The target was a DUF6415 family natural product biosynthesis protein from Streptomyces.

Target sequence: MGDSLRKSFIEDGVDEVLERILGWGAATLSPEETRNLVRALRPCLWPLVTDALHGAKGRPDDFLRQLVGAAFRLDAQGAATEFVPNESYARLLASLVSDLLDVVGDTADRGSA

Starting minibinder sequence: SSPEFEEKRREVLEYSRRRLAEADDPELAEYIRDFIEDAEEVETLEELQEELADPARSRRRWLRRRR

Structure prediction before any mutation:
């Protein structure tokens, strides 16, 4: 169950996008690359938050709480008109999506067990 | 109060209220309500953007309440 969800994100190319950003930590992203990456990753953010909180069953630990707060604020920032993402926004977004995928993967292990 | 600021604040508040309705964790709901109160008090676009970029303000209170 949880492995299927994680594999679905991988099959959609999200994992390749994350590897590009995170694997090239020193590389500079162009404004167009930044916008494309944000467009690809931002729609994943709240579904991952929702899944992670479901797995915590109303008892998120401090780490998850920090991830959720950061994800909420980052997504709210992107909802505003005339928002223009910069490289720092895109890298933070990628980091949050990566961390949330790990959390969801951990909760998916409970579904496997 | 520029029209750009008012529209952007309205969009942020609409987003936040939607997420509040979806929150199934009471402490997360309190976090979002606290953010809504802060966002309603900002008066400029720069203040709104700073509120969105500073995760420590309301989250510090949220983390304390959990503990």
């Amino acid at each position: 169950m949880g492995d299927s969800l994680r594999k679905s994100f991988i099959e959609d190319g999200v994992d390749e996008v994350l590897e590009r950003i995170l694997g090239w930590g020193a590389a500079t992203l162009s404004p167009e690359e930044t916008r494309n990456l944000v467009r690809a990753l931002r729609p994943c953010l709240w579904p991952l938050v929702t899944d992670a909180l479901h797995g915590a069953k109303g008892r998120p630990d401090d780490f998850l709480r920090q991830l959720v707060g950061a994800a909420f604020r980052l997504d709210a920032q992107g909802a505003a008109t005339e928002f223009v993402p910069n490289e720092s926004y895109a890298r933070l977004l990628a980091s949050l999506v990566s961390d949330l995928l790990d959390v969801v993967g951990d909760t998916a292990d409970r579904g496997s067990a | 109060s520029s029209p750009e600021f008012e529209e952007k604040r309205r969009e942020v508040l609409e987003y936040s209220r939607r997420r509040l309705a979806e929150a199934d964790d009471p402490e997360l709901a309190e976090y979002i309500r606290d953010f809504i109160e802060d966002a309603e008090e900002v008066e400029t676009l720069e203040e709104l953007q700073e509120e969105l970029a500073d995760p420590a303000r309301s989250r510090r209170r949220w983390l304390r309440r959990r503990r």

Nothing described here was tested at the bench: the structures, and every effect on binding, are a model's predictions.

The first mutant carried two substitutions in helix 1 of the binder, E11Y and Y15I. Affinity after E11Y and Y15I was predicted to stand far below that of the reference, here the starting design. In the reference, E11 hydrogen-bonded to the side chain and backbone of the target's T81, while Y15 packed against the target's F72, D75, A76 and A79 and hydrogen-bonded to D75. The model reached no trustworthy pose for the mutant, so its new contacts could not be read. Losing the carboxylate at 11 may have contributed, but the pair does not separate the two effects. The reference was kept.

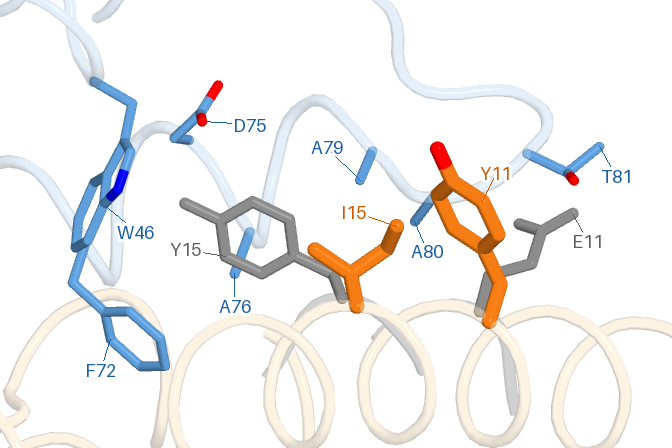
Close-up of Y15I and E11Y laid onto the earlier design's pose, with the old side chains in gray, the new ones in orange and the target's W46, F72, D75, A76, A79, A80 and T81 in blue. Only one of the repeated predictions is pictured each time, with dashes for its possible hydrogen bonds; the text follows the consensus of the predictions, so the two can differ.

The next mutant combined Q49L and E51T in helix 3 with R66K in the C-terminal loop. With Q49L, E51T and R66K in place, the target was predicted to be engaged far worse than by the reference. Neither Q49 nor R66 had held a steady contact, whereas the backbone of E51 hydrogen-bonded to the target's R73. Again no reliable pose emerged. Removing a negative charge near R73 may have hurt, though this remains an inference and the three substitutions were not tested apart. The reference did not change.

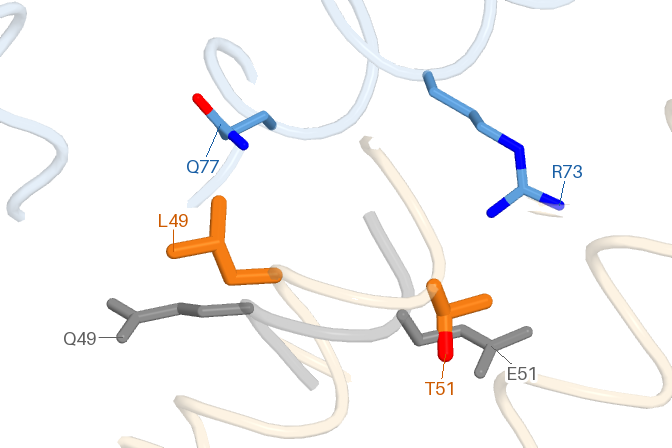
Close-up of Q49L and E51T laid onto the earlier design's pose, with the target's R73 and Q77.

E7R in helix 1 was then paired with Y31L in helix 2. Per the model, E7R and Y31L together probably boosted affinity for the target. E7 had made only marginal contact with the target's T81; R7 formed a salt bridge with the target's E82, as opposite charges allow. Y31 had packed on the target's G69 and F72 and hydrogen-bonded to R73; L31 kept the packing and gave up the hydrogen bond. The binder's D25 and L28 also came to pack on the target's L53, while W62 lost its packing on R65. The shares of the two substitutions cannot be divided. Both were carried into the new reference.

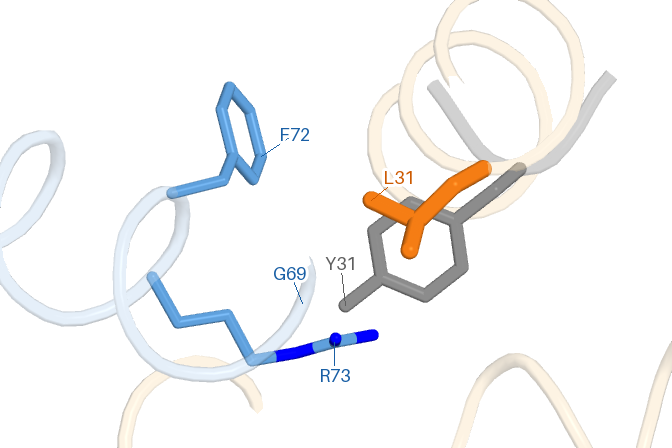
Close-up of Y31L, with the target's G69, F72 and R73.

Three substitutions followed: R7H in helix 1, E27K in helix 2 and R59M in helix 4. Under R7H, E27K and R59M, the predicted affinity of the binder moved sharply downward. In the reference, R7 paired with the target's E82, and E27 packed on the target's P60 and formed a salt bridge with R65; R59 had no lasting contact. The mutant's pose was too uncertain to interpret. A lysine at 27 would place like charge near R65, a plausible source of harm, but not one isolated here. All three were dropped.

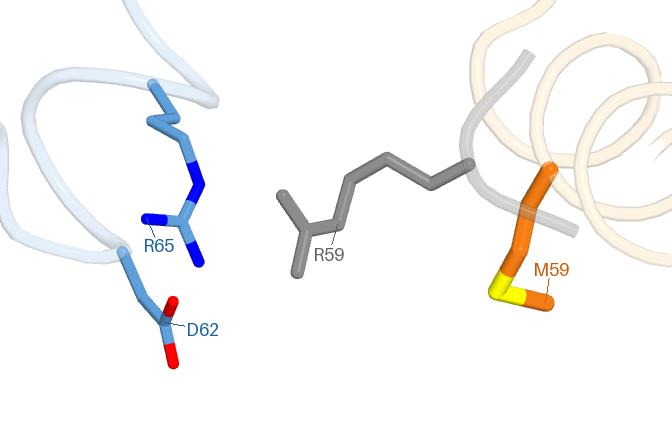
Close-up of R59M laid onto the earlier design's pose, with the target's D62 and R65.

The following mutant carried L28H alone, in helix 2. Affinity after L28H was predicted to stand level with that of the reference. L28 had packed on the target's W46 and L53; H28 packed on both and also on V49. Elsewhere, the binder's W62 regained contact with the target's R65, but R66 brought like charge close to that same residue, Y15 lost its packing on F72 and L52 lost its packing on A76. Histidine's ring was probably large enough to fill leucine's place. With no predicted advantage, L28 was retained.

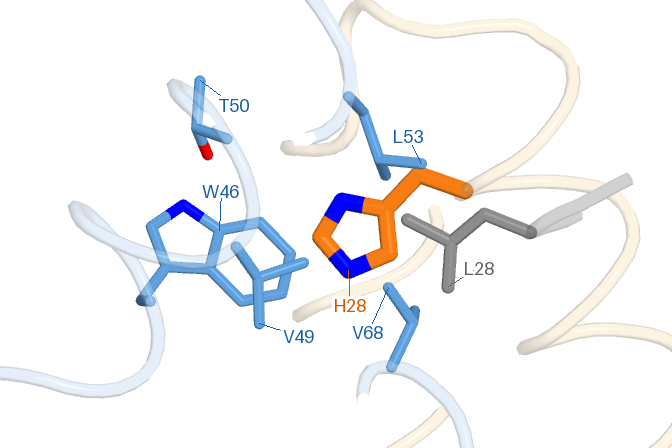
Close-up of L28H, with the target's W46, V49, T50, L53 and V68.

Y15E in helix 1 was next joined to P55F in helix 4. With Y15E and P55F in place, the target was predicted to be engaged far worse than by the reference. Y15 had packed among the target's F72, D75, A76 and A79 with a hydrogen bond to D75, and P55 had packed on the target's A70. No dependable pose was obtained. A glutamate at 15 would sit near the like charge of D75, which may explain part of the loss, although P55F could also have contributed. The reference stood.

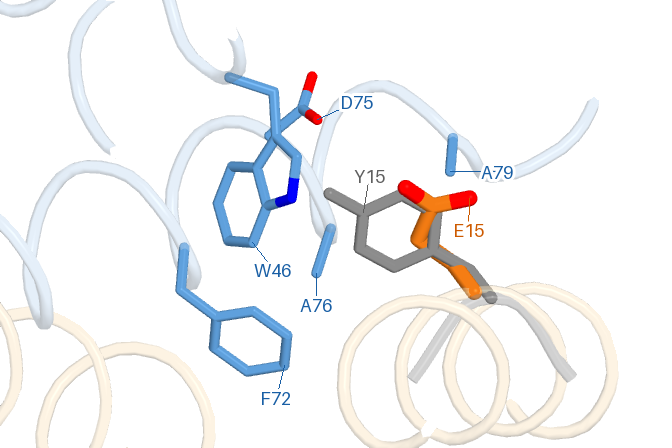
Close-up of Y15E laid onto the earlier design's pose, with the target's W46, F72, D75, A76 and A79.

The same helix 1 position was then changed alone, by Y15F. Per the model, Y15F probably boosted affinity for the target. The phenylalanine still packed on the target's D75, A76 and A79, but the hydrogen bond to D75 and the listed packing on F72 were gone. The contact list thus grew shorter while the prediction improved. One possible reason is that a ring without a hydroxyl is less costly to bury in a largely nonpolar patch. F15 entered the reference.

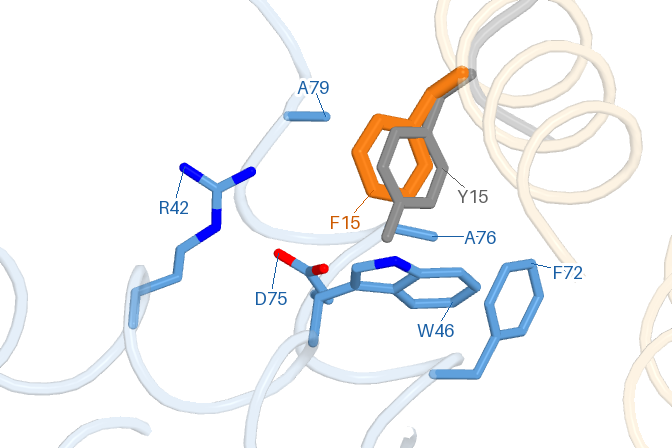
Close-up of Y15F, with the target's R42, W46, F72, D75, A76 and A79.

The subsequent mutant bore E22K, near the end of helix 1. Under E22K, the predicted affinity of the binder moved downward. E22 had only grazed the target's W46, and K22 made no steady contact at all. The binder's L28 also lost its packing on V49, and I32 its packing on W46. The weakened nonpolar contacts nearby may account for the result better than the slight contact of E22 itself. E22 was kept.

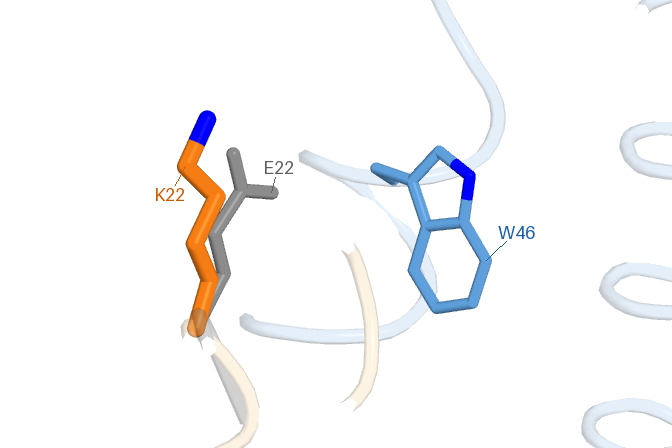
Close-up of E22K, with the target's W46.

D25H altered the loop between helices 1 and 2. Affinity after D25H was predicted to stand above that of the reference. Both D25 and H25 packed on the target's L53, so the contacts did not explain the gain. An aromatic ring may simply suit a leucine neighbor better than a charged carboxylate does. H25 was carried forward.

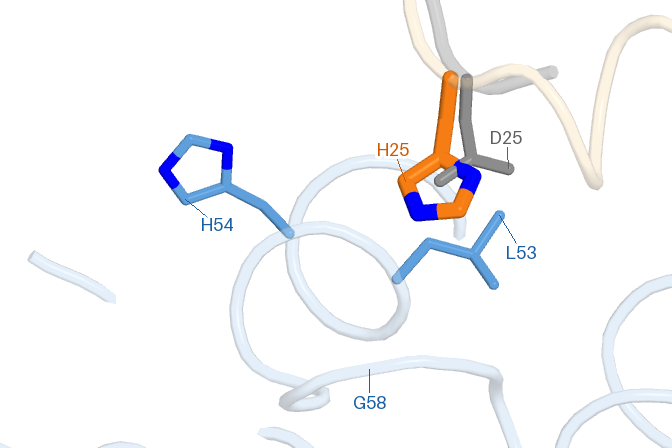
Close-up of D25H, with the target's L53, H54 and G58.

In helix 2, F35I was examined by itself. With F35I in place, the target was predicted to be engaged worse than by the reference. Both side chains packed on the target's F72 and R73; the binder's S16 gained packing on F72, while L52 lost its packing on A76. Isoleucine is smaller and lacks an aromatic ring, so it probably covered F72 and R73 less fully. F35 remained.

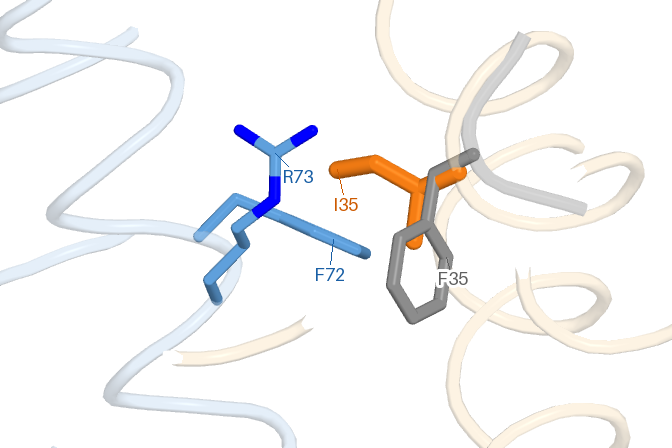
Close-up of F35I, with the target's F72 and R73.

Two helix 1 arginines were replaced together, by R7L and R19L. Per the model, R7L and R19L together probably lowered affinity for the target by a large margin. By this stage R7 only lightly touched the target's E82, and L7 had no steady contact. R19 had packed on the target's W46 and F72 and formed a salt bridge with D75; L19 kept the packing but could not keep the charge pairing. That loss is a likely contributor, though the double substitution leaves the division open. Both arginines stayed.

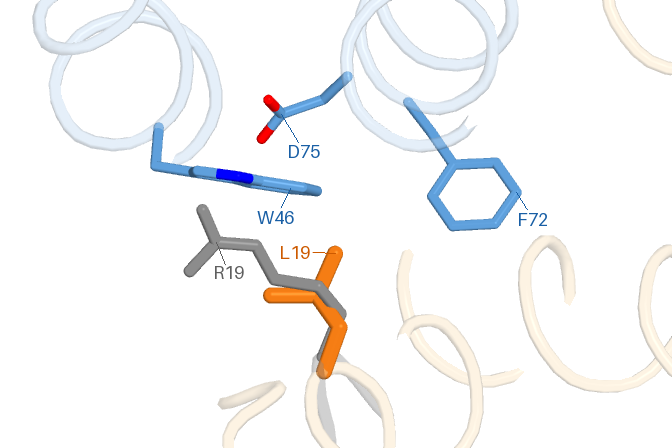
Close-up of R19L, with the target's W46, F72 and D75.

K8L in helix 1, A39V in helix 2 and Q49E in helix 3 were introduced as a set. Under K8L, A39V and Q49E, the predicted affinity of the binder moved upward. None of the three changed its own contacts: residue 8 still only brushed the target's A80, and residues 39 and 49 stayed without steady contact. Elsewhere, H25 gained a hydrogen bond to the backbone of the target's L53 and packing on H54, and S16 packed on F72, while E22 lost W46 and L52 lost A76. How the set produced these shifts is not evident, nor which member mattered. All three joined the reference.

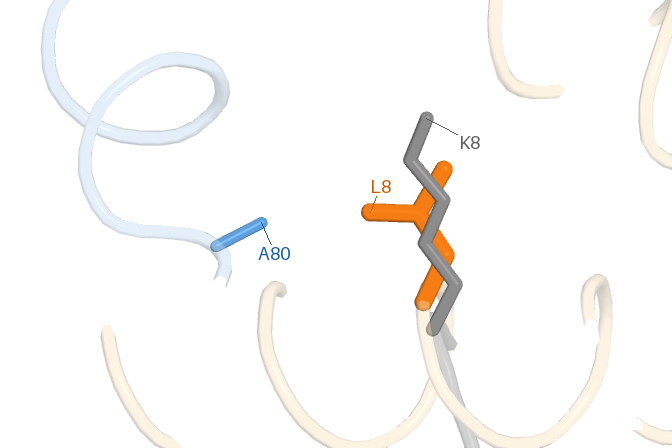
Close-up of K8L, with the target's A80.

F15V in helix 1 and L52S in helix 3 formed the next pair. Affinity after F15V and L52S was predicted to stand far below that of the reference. F15 had packed on the target's F72, D75, A76 and A79, and L52 on the target's Q77. The model gave no pose firm enough to show what replaced these contacts. Both substitutions reduce nonpolar bulk, a reasonable but unapportioned explanation. The reference was unchanged.

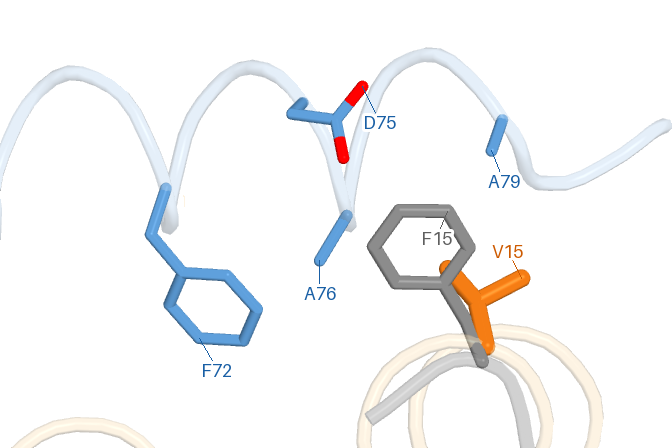
Close-up of F15V laid against the target's F72, D75, A76 and A79.

Position 11 in helix 1 was revisited with E11K alone. With E11K in place, the target was predicted to be engaged far worse than by the reference. E11 had packed on the target's T81 and hydrogen-bonded to its side chain and backbone; K11 retained only a faint contact with A80. The loss of those hydrogen bonds probably dominated. E11 was kept.

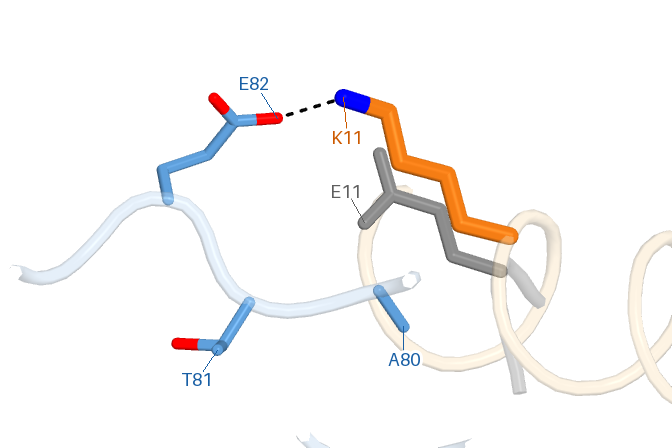
Close-up of E11K, with the target's A80, T81 and E82.

I32L, in helix 2, exchanged one nonpolar side chain for its isomer. Per the model, I32L probably lowered affinity for the target. I32 had packed on the target's W46 and F72, whereas L32 reached only F72. The binder's F15, S16 and R19 also lost their packing on F72, and new contacts from E27 and L31 to R65, and from L28 to F72, evidently did not compensate. The different branching probably fitted this pocket less well. I32 was retained.

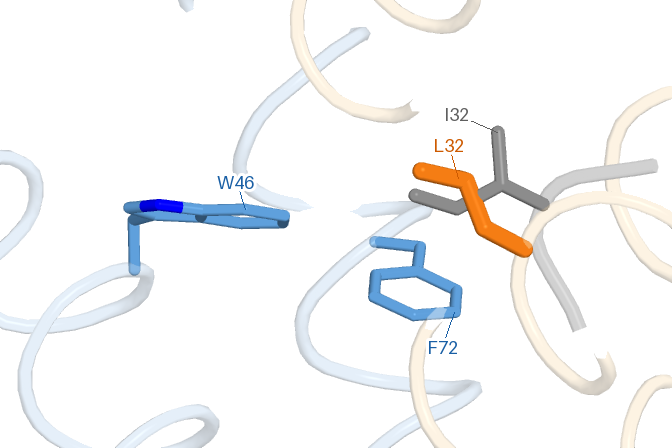
Close-up of I32L, with the target's W46 and F72.

The last mutant carried L52V in helix 3. Under L52V, the predicted affinity of the binder moved downward. Both residues packed on the target's Q77, so the contacts did not reveal the cause; valine's shorter side chain may have filled the space less well. L52 was kept.

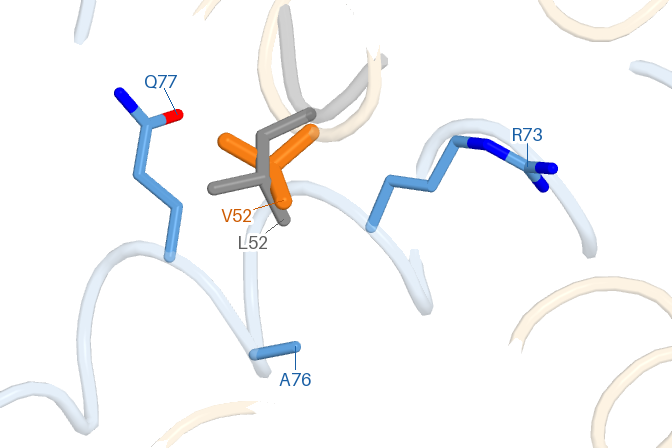
Close-up of L52V, with the target's R73, A76 and Q77.

The reference after the K8L, A39V and Q49E set therefore remained the best design, predicted to bind far better than the starting one.

Final minibinder sequence: SSPEFERLRREVLEFSRRRLAEADHPELAELIRDFIEDVEEVETLEELEEELADPARSRRRWLRRRR

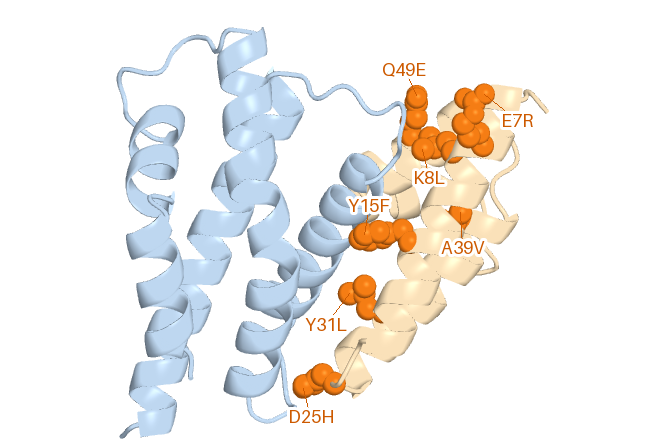
The whole final complex, with the target in pale blue, the binder in pale orange and the side chains that differ from the start as orange spheres.

Taken together, the predictions favored a binder that covers the target's nonpolar surface around W46, F72 and A76 and meets its polar rim with matched charges and hydrogen bonds. At position 15 they favored an aromatic ring without a hydroxyl; isoleucine, glutamate and valine appeared only in losing pairs, so their individual costs are uncertain. Position 32 called for isoleucine rather than leucine, position 35 for phenylalanine rather than isoleucine, and position 52 for leucine rather than valine. Position 28 accepted leucine or histidine equally. Leucine at 31 arrived in a favorable pair with R7, so neither can be credited alone.

Among the polar positions, E11 was the clearest requirement, since lysine there forfeited the hydrogen bonds to T81. Glutamate was preferred to lysine at 22, and histidine to aspartate at 25. Keeping R19 opposite D75, E27 near R65 and E51 near R73 seems prudent, although their replacements were tested only in combination. What the predictions advise against is reversing charge at 11 or 22, trimming the nonpolar side chains at 32, 35 and 52 or altering their shape, and judging a substitution by its number of contacts alone, as Y15F showed.